The target is ribosome-binding factor A from Thermoprotei, possibly a single domain of the protein. The site spans a helical surface, a neighbouring strand and nearby loops, mixing hydrophobic and charged side chains. The binder is a 113-residue nanobody (VHH), numbered sequentially along the chain rather than by an antibody scheme. Every structure and effect on binding here comes from computation, not experiment.

Target sequence: MEKGILLNKLTRAEEALRKVVVPGYNIDVISSGIVSKLRISNDGRKLAVYLNFSSKEPACLFRRFISDTVWSTIAENIRDTLVNISLFDEVLVLDDSSESLLIQLE

Starting nanobody, the first working design: QVQLVESGGGLVQPGRSLRLSCAASGYDIALYIMAWYRQAPGKQRELVASIFVSGTTNYADSVKGRFTISRDNGKNTVYLQMNSLKPEDTAVYYCNVRGSDYWGQGTQVTVSS

Predicted structure:
Amino acid sequence: MEKGILLNKLTRAEEALRKVVVPGYNIDVISSGIVSKLRISNDGRKLAVYLNFSSKEPACLFRRFISDTVWSTIAENIRDTLVNISLFDEVLVLDDSSESLLIQLE
Amino acid sequence: QVQLVESGGGLVQPGRSLRLSCAASGYDIALYIMAWYRQAPGKQRELVASIFVSGTTNYADSVKGRFTISRDNGKNTVYLQMNSLKPEDTAVYYCNVRGSDYWGQGTQVTVSS
């Protein structure tokens, strides 16, 4: 399996994510640098999306102006977008630094 | 074993170009967001450029229009083309998988007249 299938799924995920904008700004979550890491399971059924929510890196000052409420909306929009393309059984959105889930299960 | 080996650095005059290479072994870079970072003496390491699985790229403002990240998945290698070099670009350059805590030796770039 699979390298070609995993590559296709990751490419399509990134294409979908380029349509997810940061609320209040005219920039998408890929171009803004908010999405820092993508990990796909070996069977291609699970995708983890990591955001630089708690990053302290000085080169990216943009994220410091995003409120907690906006981050929650970004995480939900990312998950909803990726669920809707119907490529994955599970989509997780996590903080890159802590690896904590950014979306509460309710 | 996973390894990333940076090469291509050197001493060059302002306005000249360098091309950095990063050879990976032990894993397939095609499936990862790859990045170049740099660290000048006494400063924090900073992200310079990243390349996504789809080929989408992202650059620090200080290098936009001058640097180009690319990859050759067949050679499992990432590149950084550095044009119009300035003294401010002097640093050790590292490649890595975005989000990794492991760092190699890097490759020194020195821009000086």

## Variant 1: Leu31Glu

Leu31, in the binder's CDR1, rests against the target's helical Leu6, Leu7 and Leu10. Under Leu31Glu, predicted binding is far worse, and the swap is dropped. The model finds no reliable placement for the nanobody, probably because a carboxylate is costly to bury among leucines.

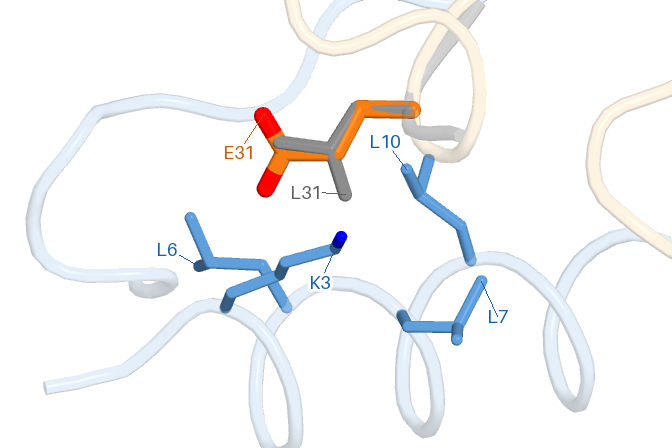
Leu31Glu beside target Lys3, Leu6, Leu7 and Leu10, with the old side chain gray, the new one orange and target residues blue. Here and below, any dashes link polar atoms that lie close in one sampled model; the text follows the consensus of the predictions, so the two can differ.

## Variant 2: Thr56Gln + Arg98Lys

Thr56 in CDR2 hydrogen-bonds to target Arg18 and touches Ile30, while Arg98 in CDR3 leans on target Ser36. With both swaps installed, the nanobody is expected to be a superior binder, and it becomes the working design.

Gln56 lies against Arg18 and Ile30. Lys98 hydrogen-bonds to the backbone of Ser36, and the backbones of binder Lys98 and Gly99 bond to target Arg39 and Lys37, respectively. A closer fit of CDR3 along the strand may help, but neither swap can be credited alone.

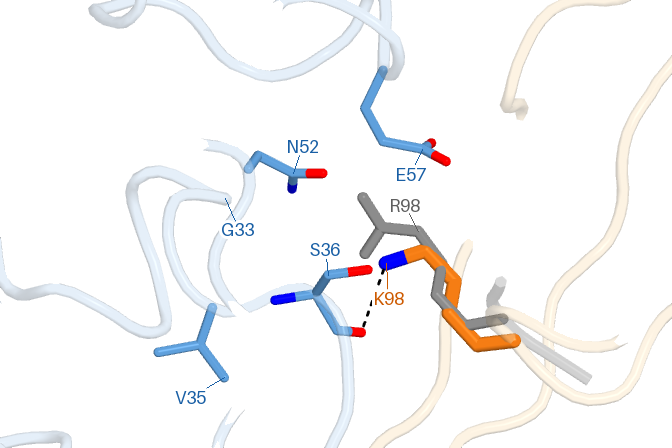
Arg98Lys with target Gly33, Val35, Ser36, Asn52 and Glu57.

## Variant 3: Leu31Phe

This swap puts an aromatic ring where binder Leu31 meets target Leu6, Leu7 and Leu10. Variant and working design are predicted to bind about the same, so leucine stays.

Phe31 keeps those contacts and reaches Lys3, while contacts elsewhere are both gained and lost. The patch seems to accept a larger, purely nonpolar side chain without rewarding it.

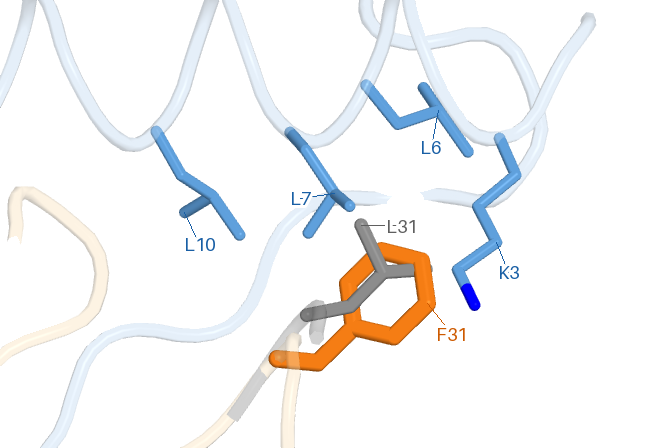
Leu31Phe with target Lys3, Leu6, Leu7 and Leu10.

## Variant 4: Phe52Asn

Phe52 in CDR2 sits against target Glu14 and Ile30. What Phe52Asn does to predicted binding is reduce it sharply, and the swap is discarded. No dependable complex emerges. A small polar amide probably cannot replace the ring's broad nonpolar surface.

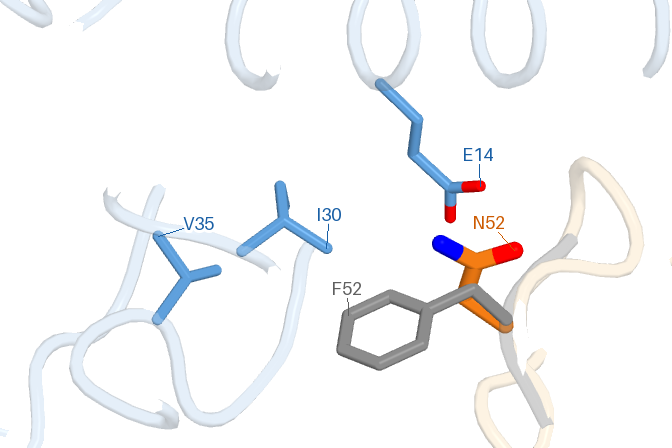
Phe52Asn with target Glu14, Ile30 and Val35.

## Variant 5: Ile33Thr

Ile33 in CDR1 contacts Lys37 on the target's strand. According to the structural model, Ile33Thr increases binding, and it joins the working design.

Thr33 still touches Lys37, and binder Phe52 now also reaches target Val35, Ser36 and Leu38. Binder Asp28 no longer nestles against Lys3, and the Gly99 bond to Lys37 goes. The smaller residue may give Phe52 room to settle against the strand.

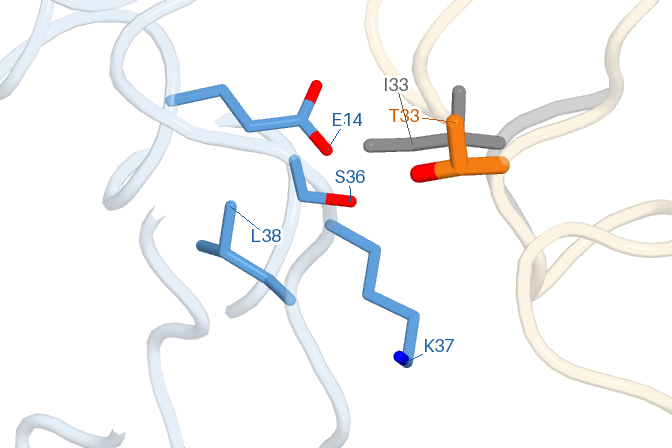
Ile33Thr with target Glu14, Ser36, Lys37 and Leu38.

## Variant 6: Ala30Phe + Val53Ile

Binder Ala30 only grazes target Lys3 and Leu7. Binder Val53 lies on Leu7 and Leu10, its backbone hydrogen-bonded to Glu14. Under this pair, modelled binding is far worse, and neither swap is kept.

The nanobody has no convincing position on the target. Both swaps add bulk near Leu7, so crowding is plausible, though either could be responsible.

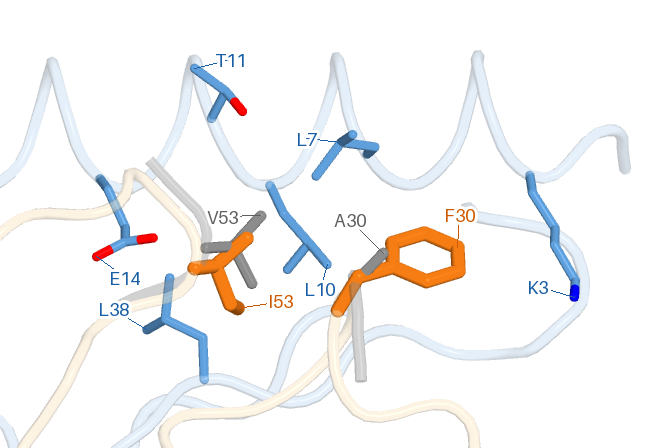
Ala30Phe + Val53Ile with target Lys3, Leu7, Leu10, Thr11, Glu14 and Leu38.

## Variant 7: Phe52Trp

Binder Phe52 now touches target Glu14, Ile30, Val35, Ser36 and Leu38. With Phe52Trp installed, the nanobody is predicted to be an inferior binder, so phenylalanine stays.

Trp52 keeps most of these neighbours but trades Leu38 for Lys37. Binder Ser54 gains a hydrogen bond to Arg18, yet Thr33, Val53 and Asn58 lose contact with target Lys37, Leu7 and Ser31, respectively. The larger ring probably nudges the surrounding loops out of place.

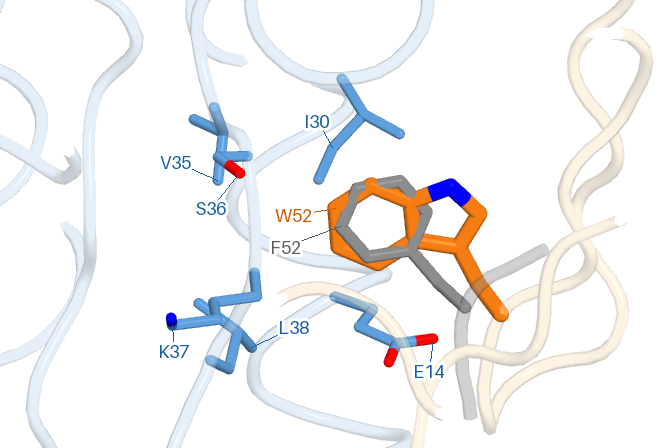
Phe52Trp with target Glu14, Ile30, Val35, Ser36, Lys37 and Leu38.

## Variant 8: Thr33Ala

Binder Thr33 rests on target Lys37. Set against the working design, the Thr33Ala variant is expected to bind about equally, and threonine remains.

Ala33 makes no lasting contact with the target. This suggests that threonine's advantage over isoleucine comes from its smaller size more than from its hydroxyl or its contact with Lys37.

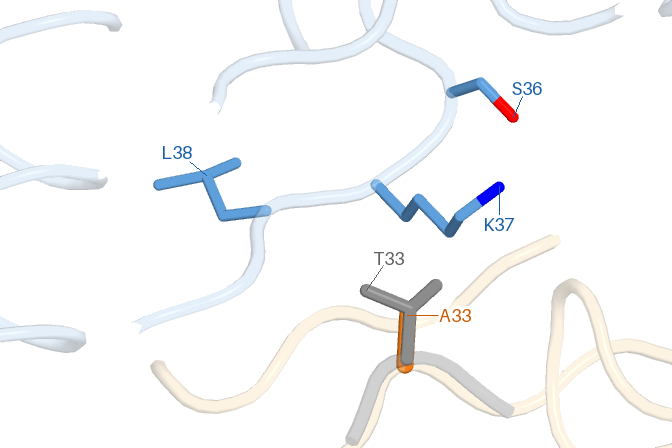
Thr33Ala with target Ser36, Lys37 and Leu38.

## Variant 9: Leu31Tyr

Binder Leu31 still covers target Leu6, Leu7 and Leu10. The computed effect of Leu31Tyr is a large reduction in binding, and the swap is rejected.

The model cannot dock this variant with confidence. Since phenylalanine is tolerated, albeit in an earlier working design, the likely problem is the added hydroxyl. Like glutamate, it brings a polar group to a greasy patch.

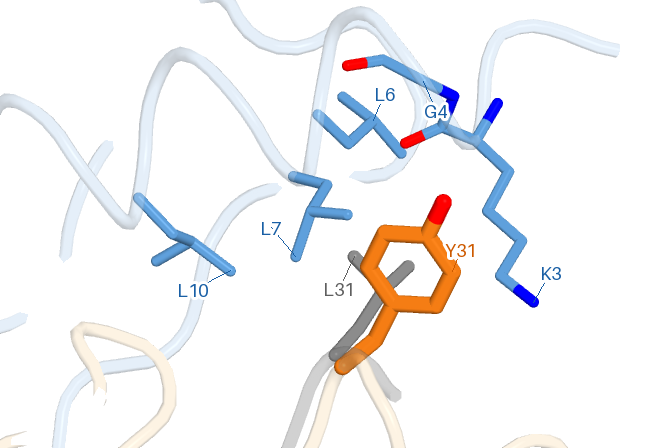
Leu31Tyr with target Lys3, Gly4, Leu6, Leu7 and Leu10.

## Variant 10: Gln56Leu

In the current model, binder Gln56 lies against target Arg18 and hydrogen-bonds to it. According to the prediction, Gln56Leu increases binding, and it is carried into the working design.

Leu56 gives up the hydrogen bond but touches Glu14, Arg18 and Ile30. Long charged side chains have nonpolar stems, and covering these together with Ile30 appears to be worth more than the polar contact.

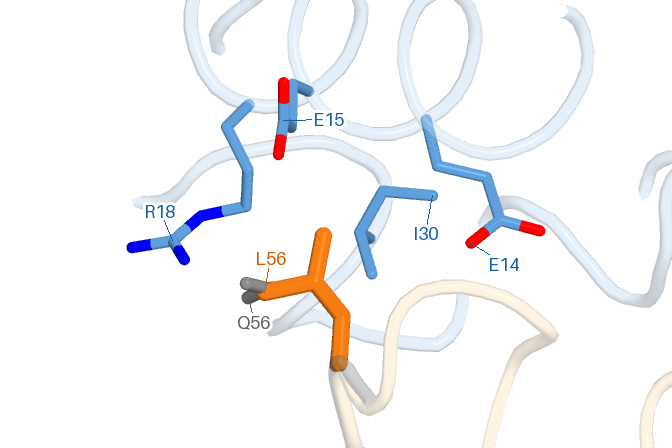
Gln56Leu with target Glu14, Glu15, Arg18 and Ile30.

## Variant 11: Val53Arg

Binder Val53 meets target Leu7 and Leu10 with its side chain and Glu14 with its backbone. Under Val53Arg, predicted binding is far worse, so valine stays.

No trustworthy binding geometry results. Although Glu14 offers an opposite charge nearby, arginine is probably too long and polar for the space beside the leucines.

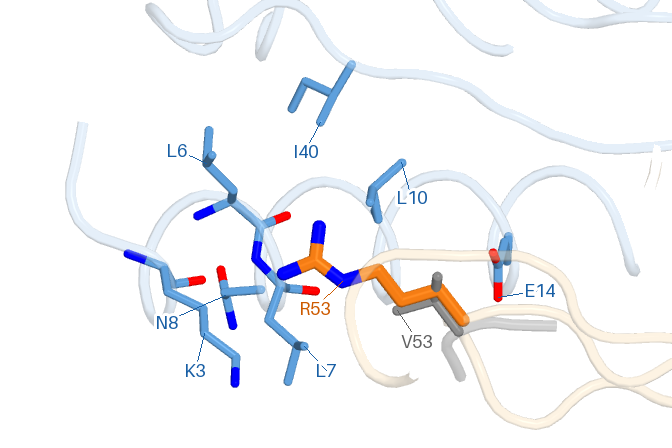
Val53Arg with nearby target residues, including Leu6, Leu7, Leu10 and Glu14.

## Variant 12: Thr57Ser

Thr57 in CDR2 just brushes target Ile30 and Ser31. With Thr57Ser installed, the nanobody is modelled as an equivalent binder, and the working design is unchanged. Ser57 is just as peripheral, so the missing methyl group presumably does little at the interface.

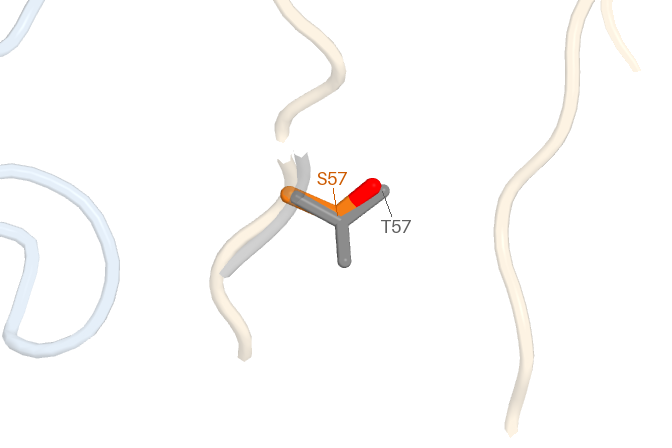
Thr57Ser, with no target residue close enough to be drawn.

## Variant 13: Tyr32Leu + Thr33Ala

These CDR1 neighbours face the target's strand, Tyr32 against Arg39 and Thr33 against Lys37. Compared with the working design, the variant is predicted to bind far more weakly, and it is set aside.

Its position on the target is unresolved. Thr33Ala alone is neutral in an earlier working design, which points to Leu32 or the combination. The contacts do not reveal the cause.

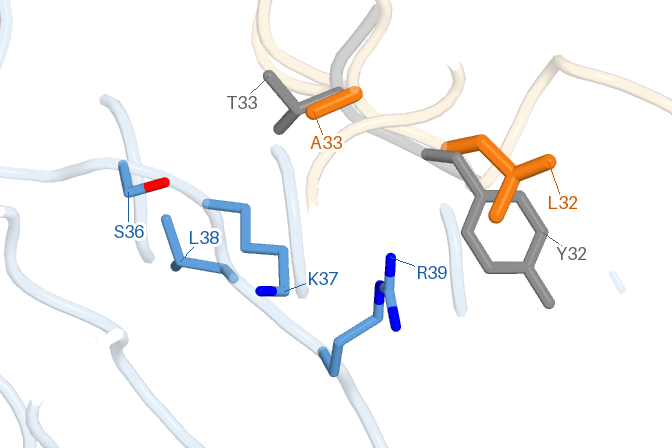
Tyr32Leu + Thr33Ala with target Ser36, Lys37, Leu38 and Arg39.

## Variant 14: Ala30Gly + Ser54Thr

Binder Ala30 skims target Lys3 and Leu7. Ser54 in CDR2 touches Thr11 and Glu14, hydrogen-bonding to Glu14 through both backbone and side chain. What this pair does to computed binding is reduce it, and it is not adopted.

Gly30 and Thr54 preserve those contacts, while binder Val53 loses Leu7 and Asp28 regains close contact with Lys3. Glycine may loosen CDR1, or threonine's methyl may shift CDR2, but the two effects cannot be separated.

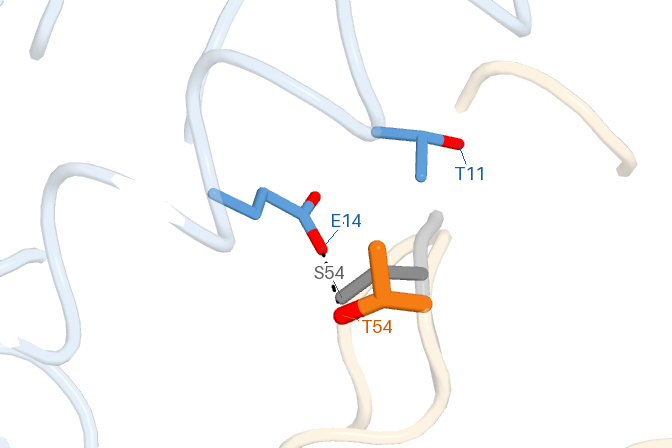
Ser54Thr with target Thr11 and Glu14.

## Variant 15: Val53Tyr + Gly99Tyr

Binder Val53 sits against target Leu7 and Leu10, with a backbone bond to Glu14, and Gly99 in CDR3 hardly reaches Lys37. According to the model, the two tyrosines greatly decrease binding, and both are dropped.

No credible complex is found. Every variant that enlarges position 53 fares badly, which suggests crowding there, though replacing the flexible Gly99 could also contribute.

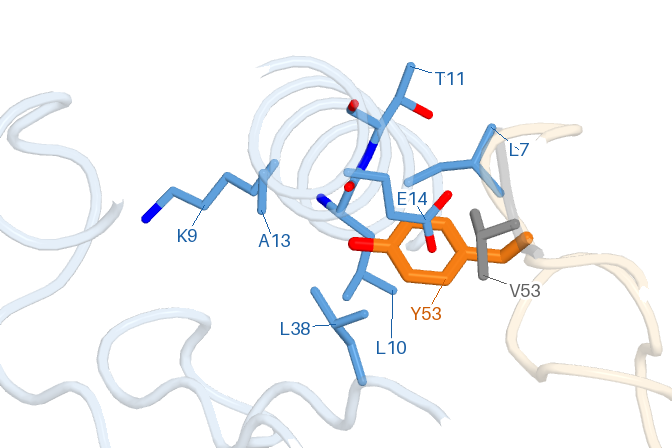
Val53Tyr with nearby target residues, including Leu7, Leu10, Glu14 and Leu38.

## Variant 16: Tyr32Thr + Val53Ala

Binder Tyr32 leans on target Arg39, and Val53 contacts Leu7, Leu10 and Glu14. Under these two swaps, predicted binding is essentially unaffected, so the working design stands.

Thr32 has no persistent target contact, Ala53 retains only Leu10, and binder Ala30 moves against Lys3. Position 53 seems to tolerate shrinking, at least in this pairing. The Arg39 contact also looks dispensable, so its loss alone is unlikely to explain variant 13.

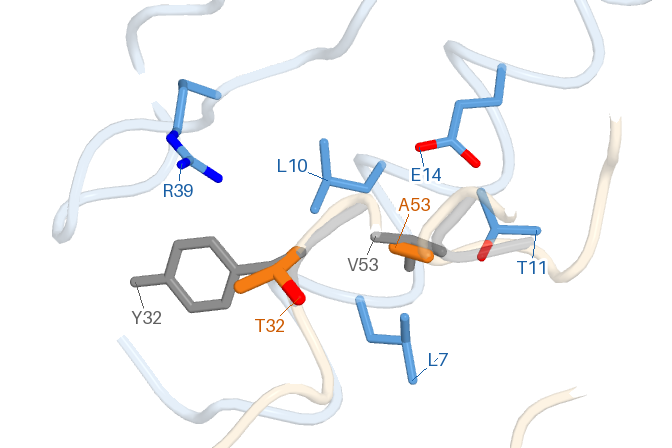
Tyr32Thr + Val53Ala with target Leu7, Leu10, Thr11, Glu14 and Arg39.

## The resulting design

The best design overall is variant 10, which differs from the start by Ile33Thr + Thr56Leu + Arg98Lys. It has a confidently modelled interface and is predicted to bind far better than the starting nanobody.

Final sequence: QVQLVESGGGLVQPGRSLRLSCAASGYDIALYTMAWYRQAPGKQRELVASIFVSGLTNYADSVKGRFTISRDNGKNTVYLQMNSLKPEDTAVYYCNVKGSDYWGQGTQVTVSS

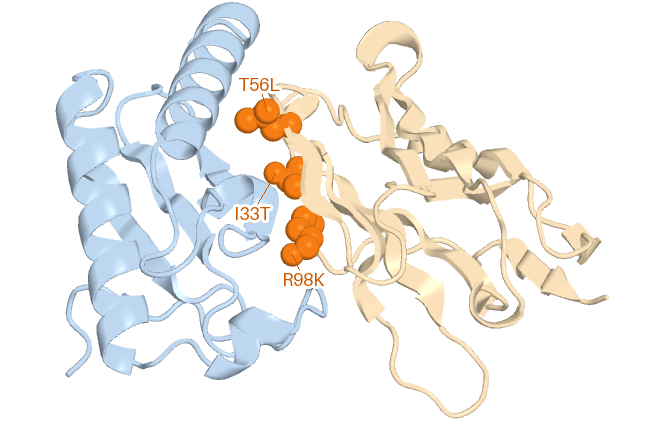
The whole final complex, with the target pale blue, the binder pale orange and the side chains that differ from the start as orange spheres.

## What the target wants

The predictions favor nonpolar side chains at the core of the interface. Binder position 31 needs leucine or phenylalanine against target Leu6, Leu7 and Leu10. Phenylalanine suits position 52, between Glu14, Ile30 and the strand, and leucine suits 56, across Glu14, Arg18 and Ile30. Small residues are preferred at 33 and 53, while 57 takes serine or threonine equally.

Polar contacts surround this core in the final model. Binder Val53 and Ser54 hydrogen-bond to target Glu14, and Asp28 forms a salt bridge with Lys3. Lys98, introduced only as part of a pair, bonds to Ser36 and Arg39 and forms a salt bridge with Glu57. Framework residues Tyr37, Leu47 and Asp61, none of them varied, meet the target loop from Glu57 to Cys60.

The predictions argue against charge or a hydroxyl at binder position 31, a small polar residue or a larger ring at 52, and arginine or, less certainly, other added bulk at 53. Tyr32Leu, Gly99Tyr and the swaps at 30 and 54 also call for caution, although each appears only alongside another swap.